The nanobody in these designs covers a surface of acylphosphatase from Chloroflexota made mostly of β-strands, along with an adjoining loop and a spot on one helix. All structures are computed, and every verdict on binding is a prediction drawn from the modelled interface, not a measurement.

Target sequence: MGKTKQQIDATVYGFVQGVSFRYYTQREAIRLGVVGWVANQANGTVRVVAQGTELQLNRLLQFLHKGSPIARVEQVKVAWGEPTKNFTGFNVRYHI

Starting nanobody: QVQLVESGGGLAQAGGSLRLSCAASGRTISTYGMAWFRQPPGKEREFVAAGSPSGRRTYYADSVKGRFTISRDNAKNTVYLQMNSLKPEDTAVYYCAARLGFISTEEEFYDYWGQGTQVTVSS

The predicted pose of the binder on its target:
């Protein structure tokens, strides 16, 4: 159903670190009612793990393709799955 | 650790059918996303089909939509690719791939891979 929770594991490529990407992602996730986390990765990408309805997650993915105001997103690679654990809130993580 | 072994490949005529099997061991596939990729002669490996653990989400490459079906039998720990209306363009080595919980059309998301099975479709 449209209310069934799903999960994405997305990797965002481009000029996406040092541009407040994680802050804006957290803000958008909270606005959409999506739980999970966002983090910078050592290879220069941003990783987003998120749970919500398909509609909520597609809207978050739409945001990820745009990113923060000064970001330049080149690609978003996404995997879809079922929730693996219960997340609460949407958090910024460090150093993954 | 998941080990994957493909079988069921072979020679088929255009318009015919084959069913590929991917037998898994080491872990039950009930919680794994499963996918099929193929490598045509002289070309890079390309996505064919994927199915989530629950079956609620499936993806098919445009070139195989309506002709190929991914399915699974958890009791046999096996995933299948039913290939109907085969074309010479379907000639390739077919690979099974797995990742815990997730599916994607991108091959780098998959952790475990089989050795491949050859499918050859003649006109």

Numbering runs sequentially along each chain, not by an antibody scheme. The binder's CDR3 lies along target residues K77 to G81, while its CDR2 reaches target Q6, E54, W80 and E82. Each design mutates the baseline, the best design so far.

## Design 1

Q: Binder F102, in CDR3, rests against target Q7, D9 and A79 to G81, while I103 forms a backbone hydrogen bond with target W80. What comes of F to Y at position 102 and I to V at position 103?

A: Predicted affinity is higher, and this becomes the baseline. Y102 hydrogen-bonds to target Q7, V103 keeps the backbone bond, and binder F109 gains target D9, though binder S54 and Y59 lose their hydrogen bonds. Either mutation could be responsible.

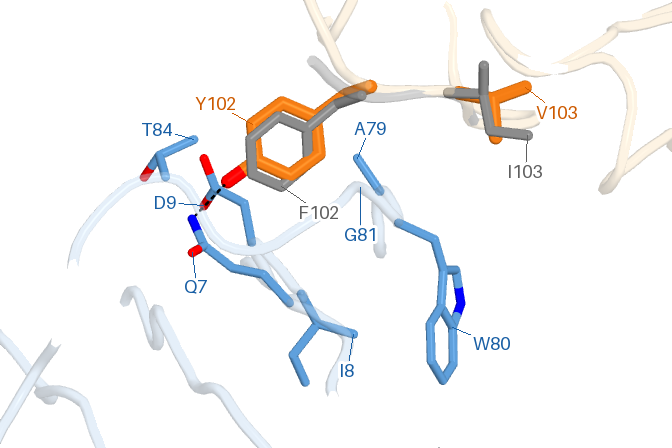
F to Y at 102 and I to V at 103 near target Q7 and W80, with old side chains gray, new ones orange and target residues blue. These views use one predicted model apiece and draw its polar contacts as dashes; the discussion ignores those that don't recur across predictions.

## Design 2

Q: Binder Y102 bonds to target Q7, and F109, also in CDR3, covers target D9 and K77 to A79. What about Y to V at position 102 with F to K at position 109?

A: Predicted affinity is far lower, with no reliable binding arrangement. Losing both rings probably removes much packing, and the lysine may repel target K77.

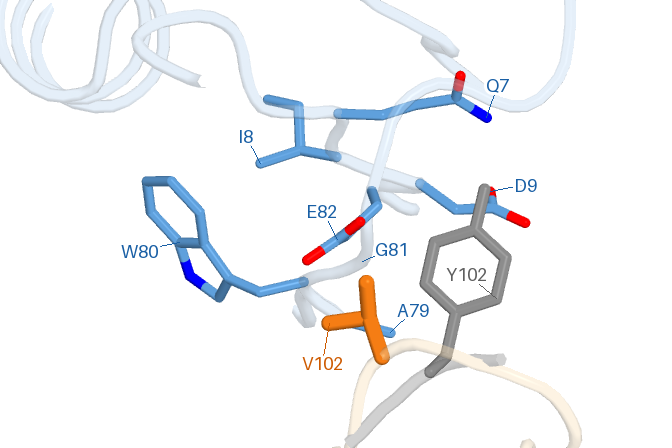
Y to V at 102, laid onto the earlier pose, near target Q7, D9 and W80.

## Design 3

Q: In CDR2, binder R57 hydrogen-bonds to target Q6, forms a salt bridge with E54 and leans on W80. How does R to Y at position 57 fare?

A: It lowers predicted affinity. The tyrosine touches target T4, Q6 and E82 and bonds to the K5 backbone, while binder S52 and S54 bond to target E82. These gains apparently cannot replace arginine's contacts, including the charge pair with E54.

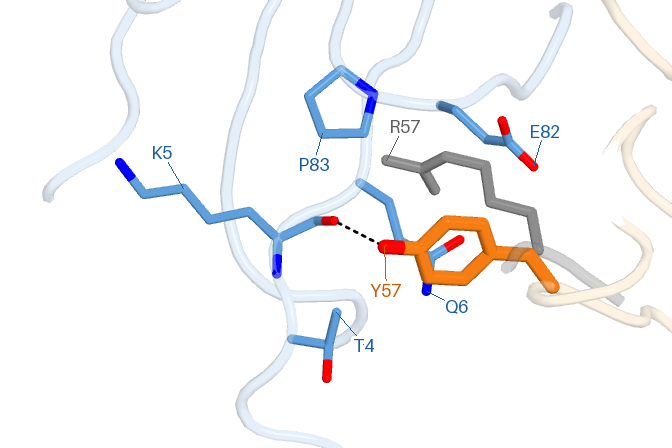
R to Y at 57, with the old binder laid onto the new pose, near target T4, K5, Q6 and E82.

## Design 4

Q: Binder G55, in CDR2, has no lasting target contact, and V103 pairs with the backbone of target W80. What follows from G to L at position 55 and V to Y at position 103?

A: Predicted affinity falls much lower, and the complex cannot be modelled confidently. Leucine may strain a turn that needs glycine's flexibility, or tyrosine may crowd the backbone pairing.

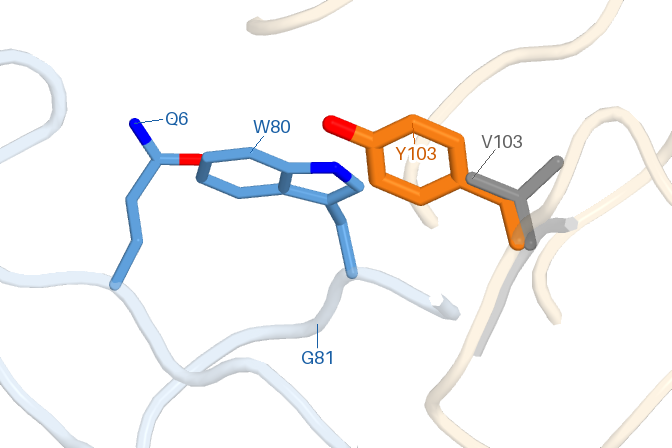
V to Y at 103 near target Q6, W80 and G81.

## Design 5

Q: Binder Y102 bonds to target Q7, while S104 bonds to the backbone of target V78 and touches A79. What happens with Y to F at position 102 and S to T at position 104?

A: The pair gives far lower predicted affinity and no dependable pose. Since the starting design accommodates F102, suspicion falls on threonine, whose extra methyl may not fit against the strand.

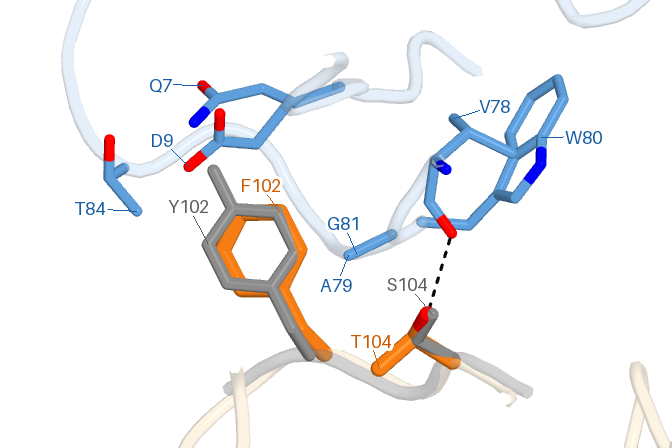
Y to F at 102 and S to T at 104 near target Q7, V78 and A79.

## Design 6

Q: Binder R56 only grazes target E82, and V103 holds the backbone bond to target W80. What about R to Q at position 56 and V to I at position 103?

A: Affinity is predicted to be lower. Q56 finds no regular partner, I103 keeps the backbone bond, and binder F109 loses target D9. This mirrors design 1 and suggests valine suits position 103 better, though neither design isolates it.

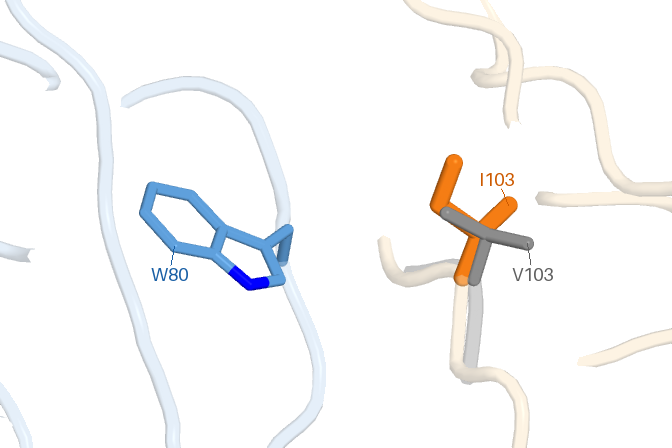
V to I at 103 beside target W80.

## Design 7

Q: Binder R57 engages target Q6, E54 and W80, and F109 covers target D9 and K77 to A79. How do R to K at position 57 and F to Q at position 109 fare?

A: Much lower affinity is predicted, and the binder's placement is uncertain. Lysine keeps the charge but lacks arginine's flat bonding group, while glutamine gives up a hydrophobic ring. Either loss could matter.

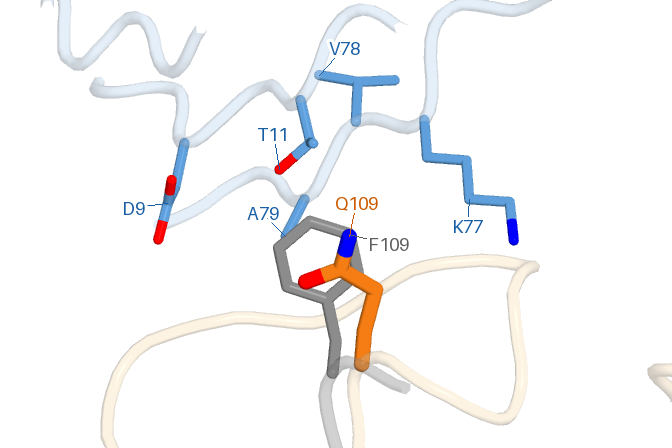
F to Q at 109 near target D9 and K77 to A79.

## Design 8

Q: Binder Y59, in CDR2, brushes target W80, and S104 bonds to the target V78 backbone. What comes of Y to V at position 59 with S to V at position 104?

A: Predicted affinity is far lower, without a trustworthy pose. Valine at 104 cannot make serine's side-chain hydrogen bond and is branched like threonine, though losing Y59 may also contribute.

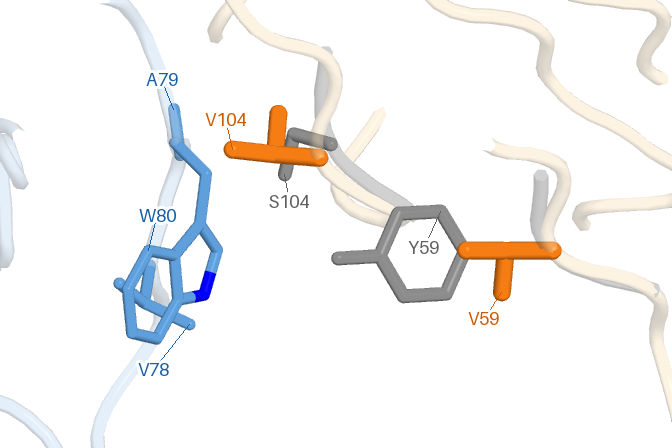
S to V at 104 and Y to V at 59, laid onto the earlier pose, near target V78 to W80.

## Design 9

Q: Binder E106, in CDR3, lies against target K77. What does E to Y at position 106 do?

A: Predicted affinity is higher, so Y106 joins the baseline. The partner is still target K77. Glutamate made no salt bridge there, and a ring probably offers the lysine's long side chain a better surface.

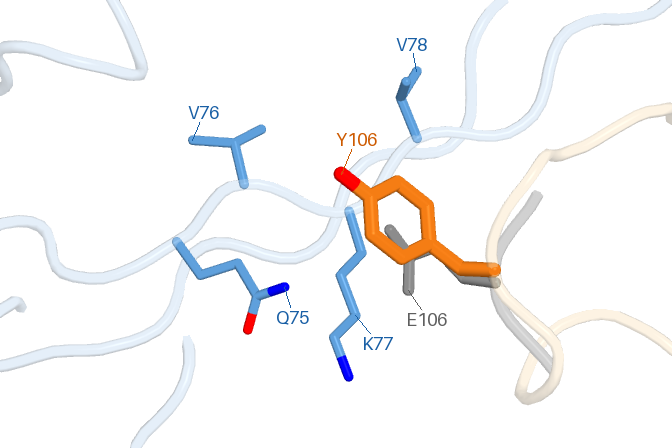
E to Y at 106 near target Q75 to V78.

## Design 10

Q: Binder R56 now makes no consistent target contact. What about R to F at position 56?

A: Predicted affinity is essentially unchanged, and the baseline stays. F56 also lacks a regular partner, though binder Y102 gains target I8. Position 56 seems to contribute little here.

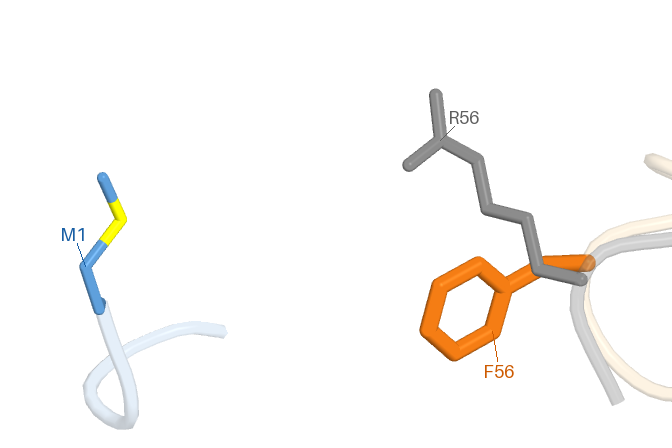
R to F at 56, with target M1 drawn.

## Design 11

Q: Binder G101 skims target W80 to E82, and Y106 rests on target K77. What follows from G to M at position 101 and Y to V at position 106?

A: The result is much lower predicted affinity, with no convincing pose. Methionine may lack room beside the target loop, and valine probably covers K77 less well.

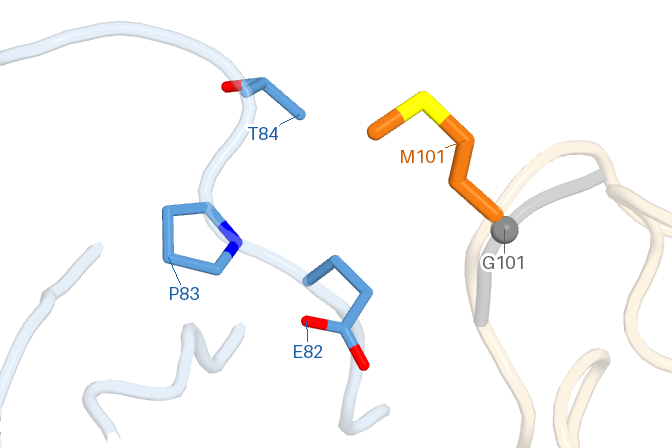
G to M at 101 near target E82, P83 and T84.

## Design 12

Q: Binder R57 links target Q6, E54 and W80, and Y102 bonds to target Q7. What happens with R to P at position 57 and Y to F at position 102?

A: Predicted affinity comes out lower. Proline loses arginine's contacts, while F102 stays seated on target Q7 and A79 to G81 and reaches T84. Binder R99 gains a salt bridge with target D9. As in design 3, losing R57 is the likely cost.

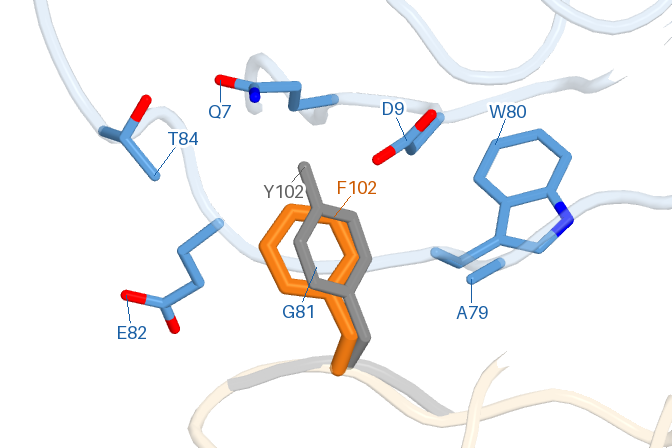
Y to F at 102 near target Q7, W80 and T84.

## Design 13

Q: Binder F109 lies across target K77, V78 and A79. How does F to W at position 109 fare?

A: This mutation alone makes predicted affinity far lower. Tryptophan touches target D9 and A79 but loses K77 and V78, suggesting that the double ring is too bulky to sit the same way.

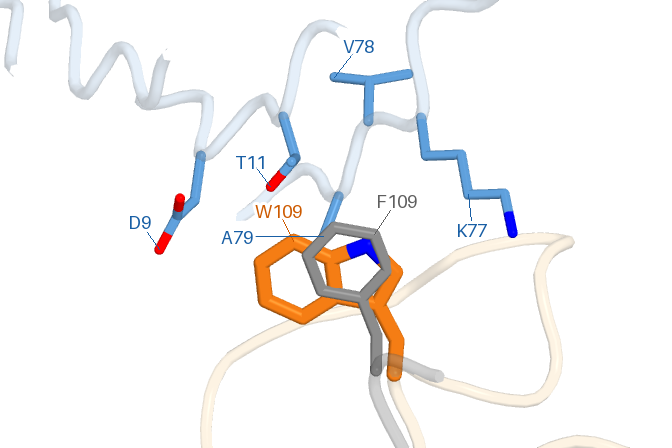
F to W at 109 near target D9, T11 and K77 to A79.

## Design 14

Q: Binder Y102 bonds to target Q7, and F109 covers target K77 to A79. What about Y to F at position 102 with F to D at position 109?

A: Predicted affinity drops far lower, and no pose is well supported. Aspartate is the likelier cause, since it removes a ring and puts negative charge near target D9.

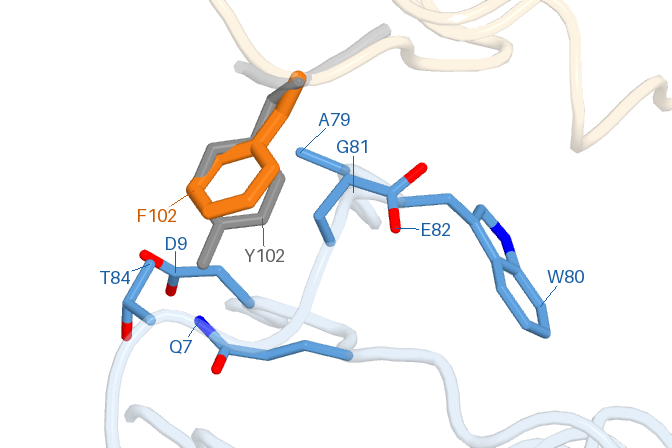
Y to F at 102 near target Q7, D9 and W80.

## Design 15

Q: Binder Y106 and E108 both touch target K77, E108 with a salt bridge. What comes of Y to Q at position 106 and E to D at position 108?

A: Expected affinity is much lower, and the docking is unreliable. Both replacements are smaller and polar, so they may leave K77 poorly covered despite the retained negative charge.

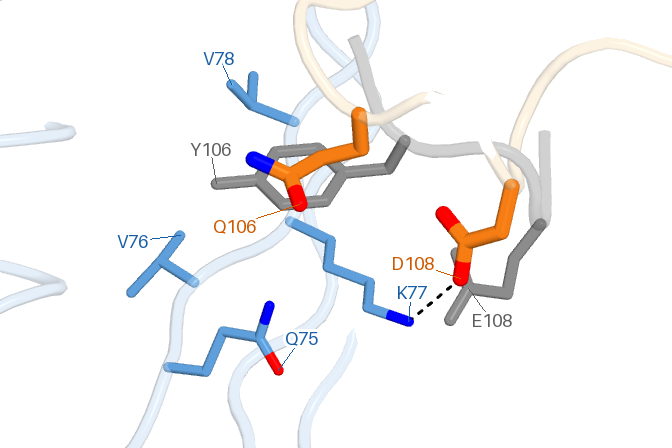
Y to Q at 106 and E to D at 108 near target Q75 to V78.

## Design 16

Q: Binder F109 spans target K77 to A79. What does F to Y at position 109 do?

A: Predicted affinity holds about level, so the baseline keeps phenylalanine. Tyrosine preserves the packing, touches target D9 and adds hydrogen bonds to the target backbone at D9 and K77. The cost of burying a hydroxyl may offset those bonds.

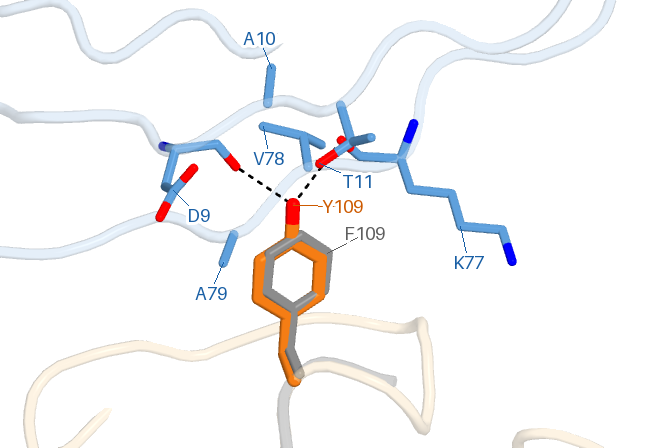
F to Y at 109 near target D9 and K77 to A79.

## Design 17

Q: Binder Y102 bonds to target Q7, and E108 forms a salt bridge with target K77. What follows from Y to F at position 102 and E to I at position 108?

A: Predicted affinity is higher, and both mutations are kept. F102 lies against target Q7, I8 and A79 to G81, while I108 touches target Y13 and K77. Binder R56 and R99 form salt bridges with target E82 and D9, respectively, although R99 also nears the like-charged target R47. Broader hydrophobic contact may outweigh the lost charge pair, but neither mutation is tested alone.

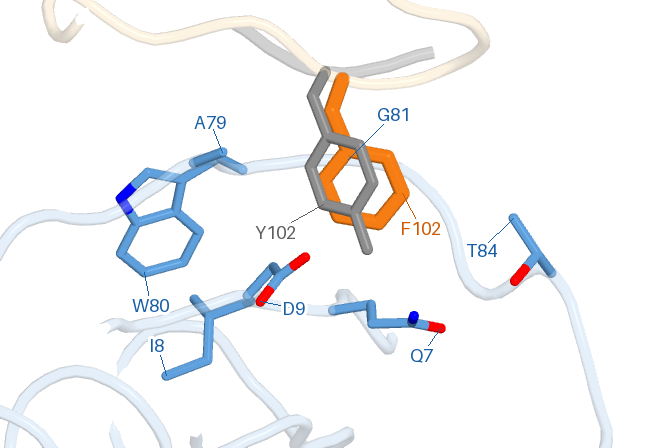
Y to F at 102 near target Q7, I8 and A79 to G81.

## What the target favors

Design 17 is the best overall, with a confidently modelled interface and far higher predicted affinity than the start. It carries I to V at position 103, E to Y at position 106 and E to I at position 108, with position 102 back to phenylalanine.

Final nanobody: QVQLVESGGGLAQAGGSLRLSCAASGRTISTYGMAWFRQPPGKEREFVAAGSPSGRRTYYADSVKGRFTISRDNAKNTVYLQMNSLKPEDTAVYYCAARLGFVSTYEIFYDYWGQGTQVTVSS

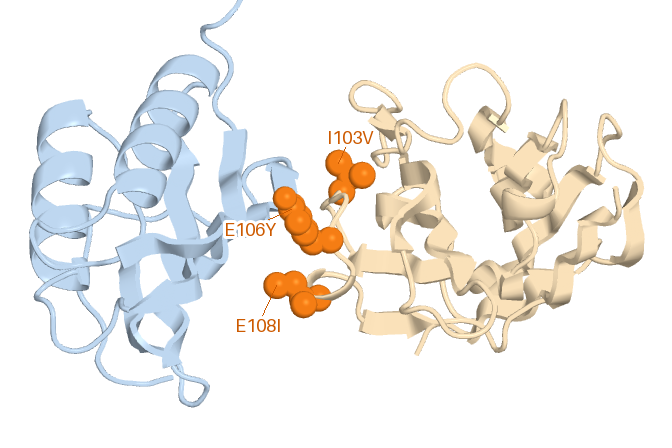
The final complex, with target pale blue, binder pale orange and side chains that differ from the start as orange spheres.

The predictions favor a CDR3 fitted closely to the target strand from K77 to G81. In the binder, that means phenylalanine or tyrosine at 102 and 109, backbone pairing with target W80 at 103, probably best with valine, and serine at 104 bonding to target V78. Around target K77, they favor tyrosine at 106 and, less certainly, isoleucine at 108 over glutamates. In CDR2, they favor arginine at 57 for target Q6, E54 and W80, while position 56 accepts phenylalanine too.

The predictions most directly disfavor tryptophan at 109 and tyrosine at 57. Paired mutations also caution against non-aromatic residues at 102 or 109, branched residues at 104, smaller polar residues at 106 and 108, and bulk at 55, 101 or 103.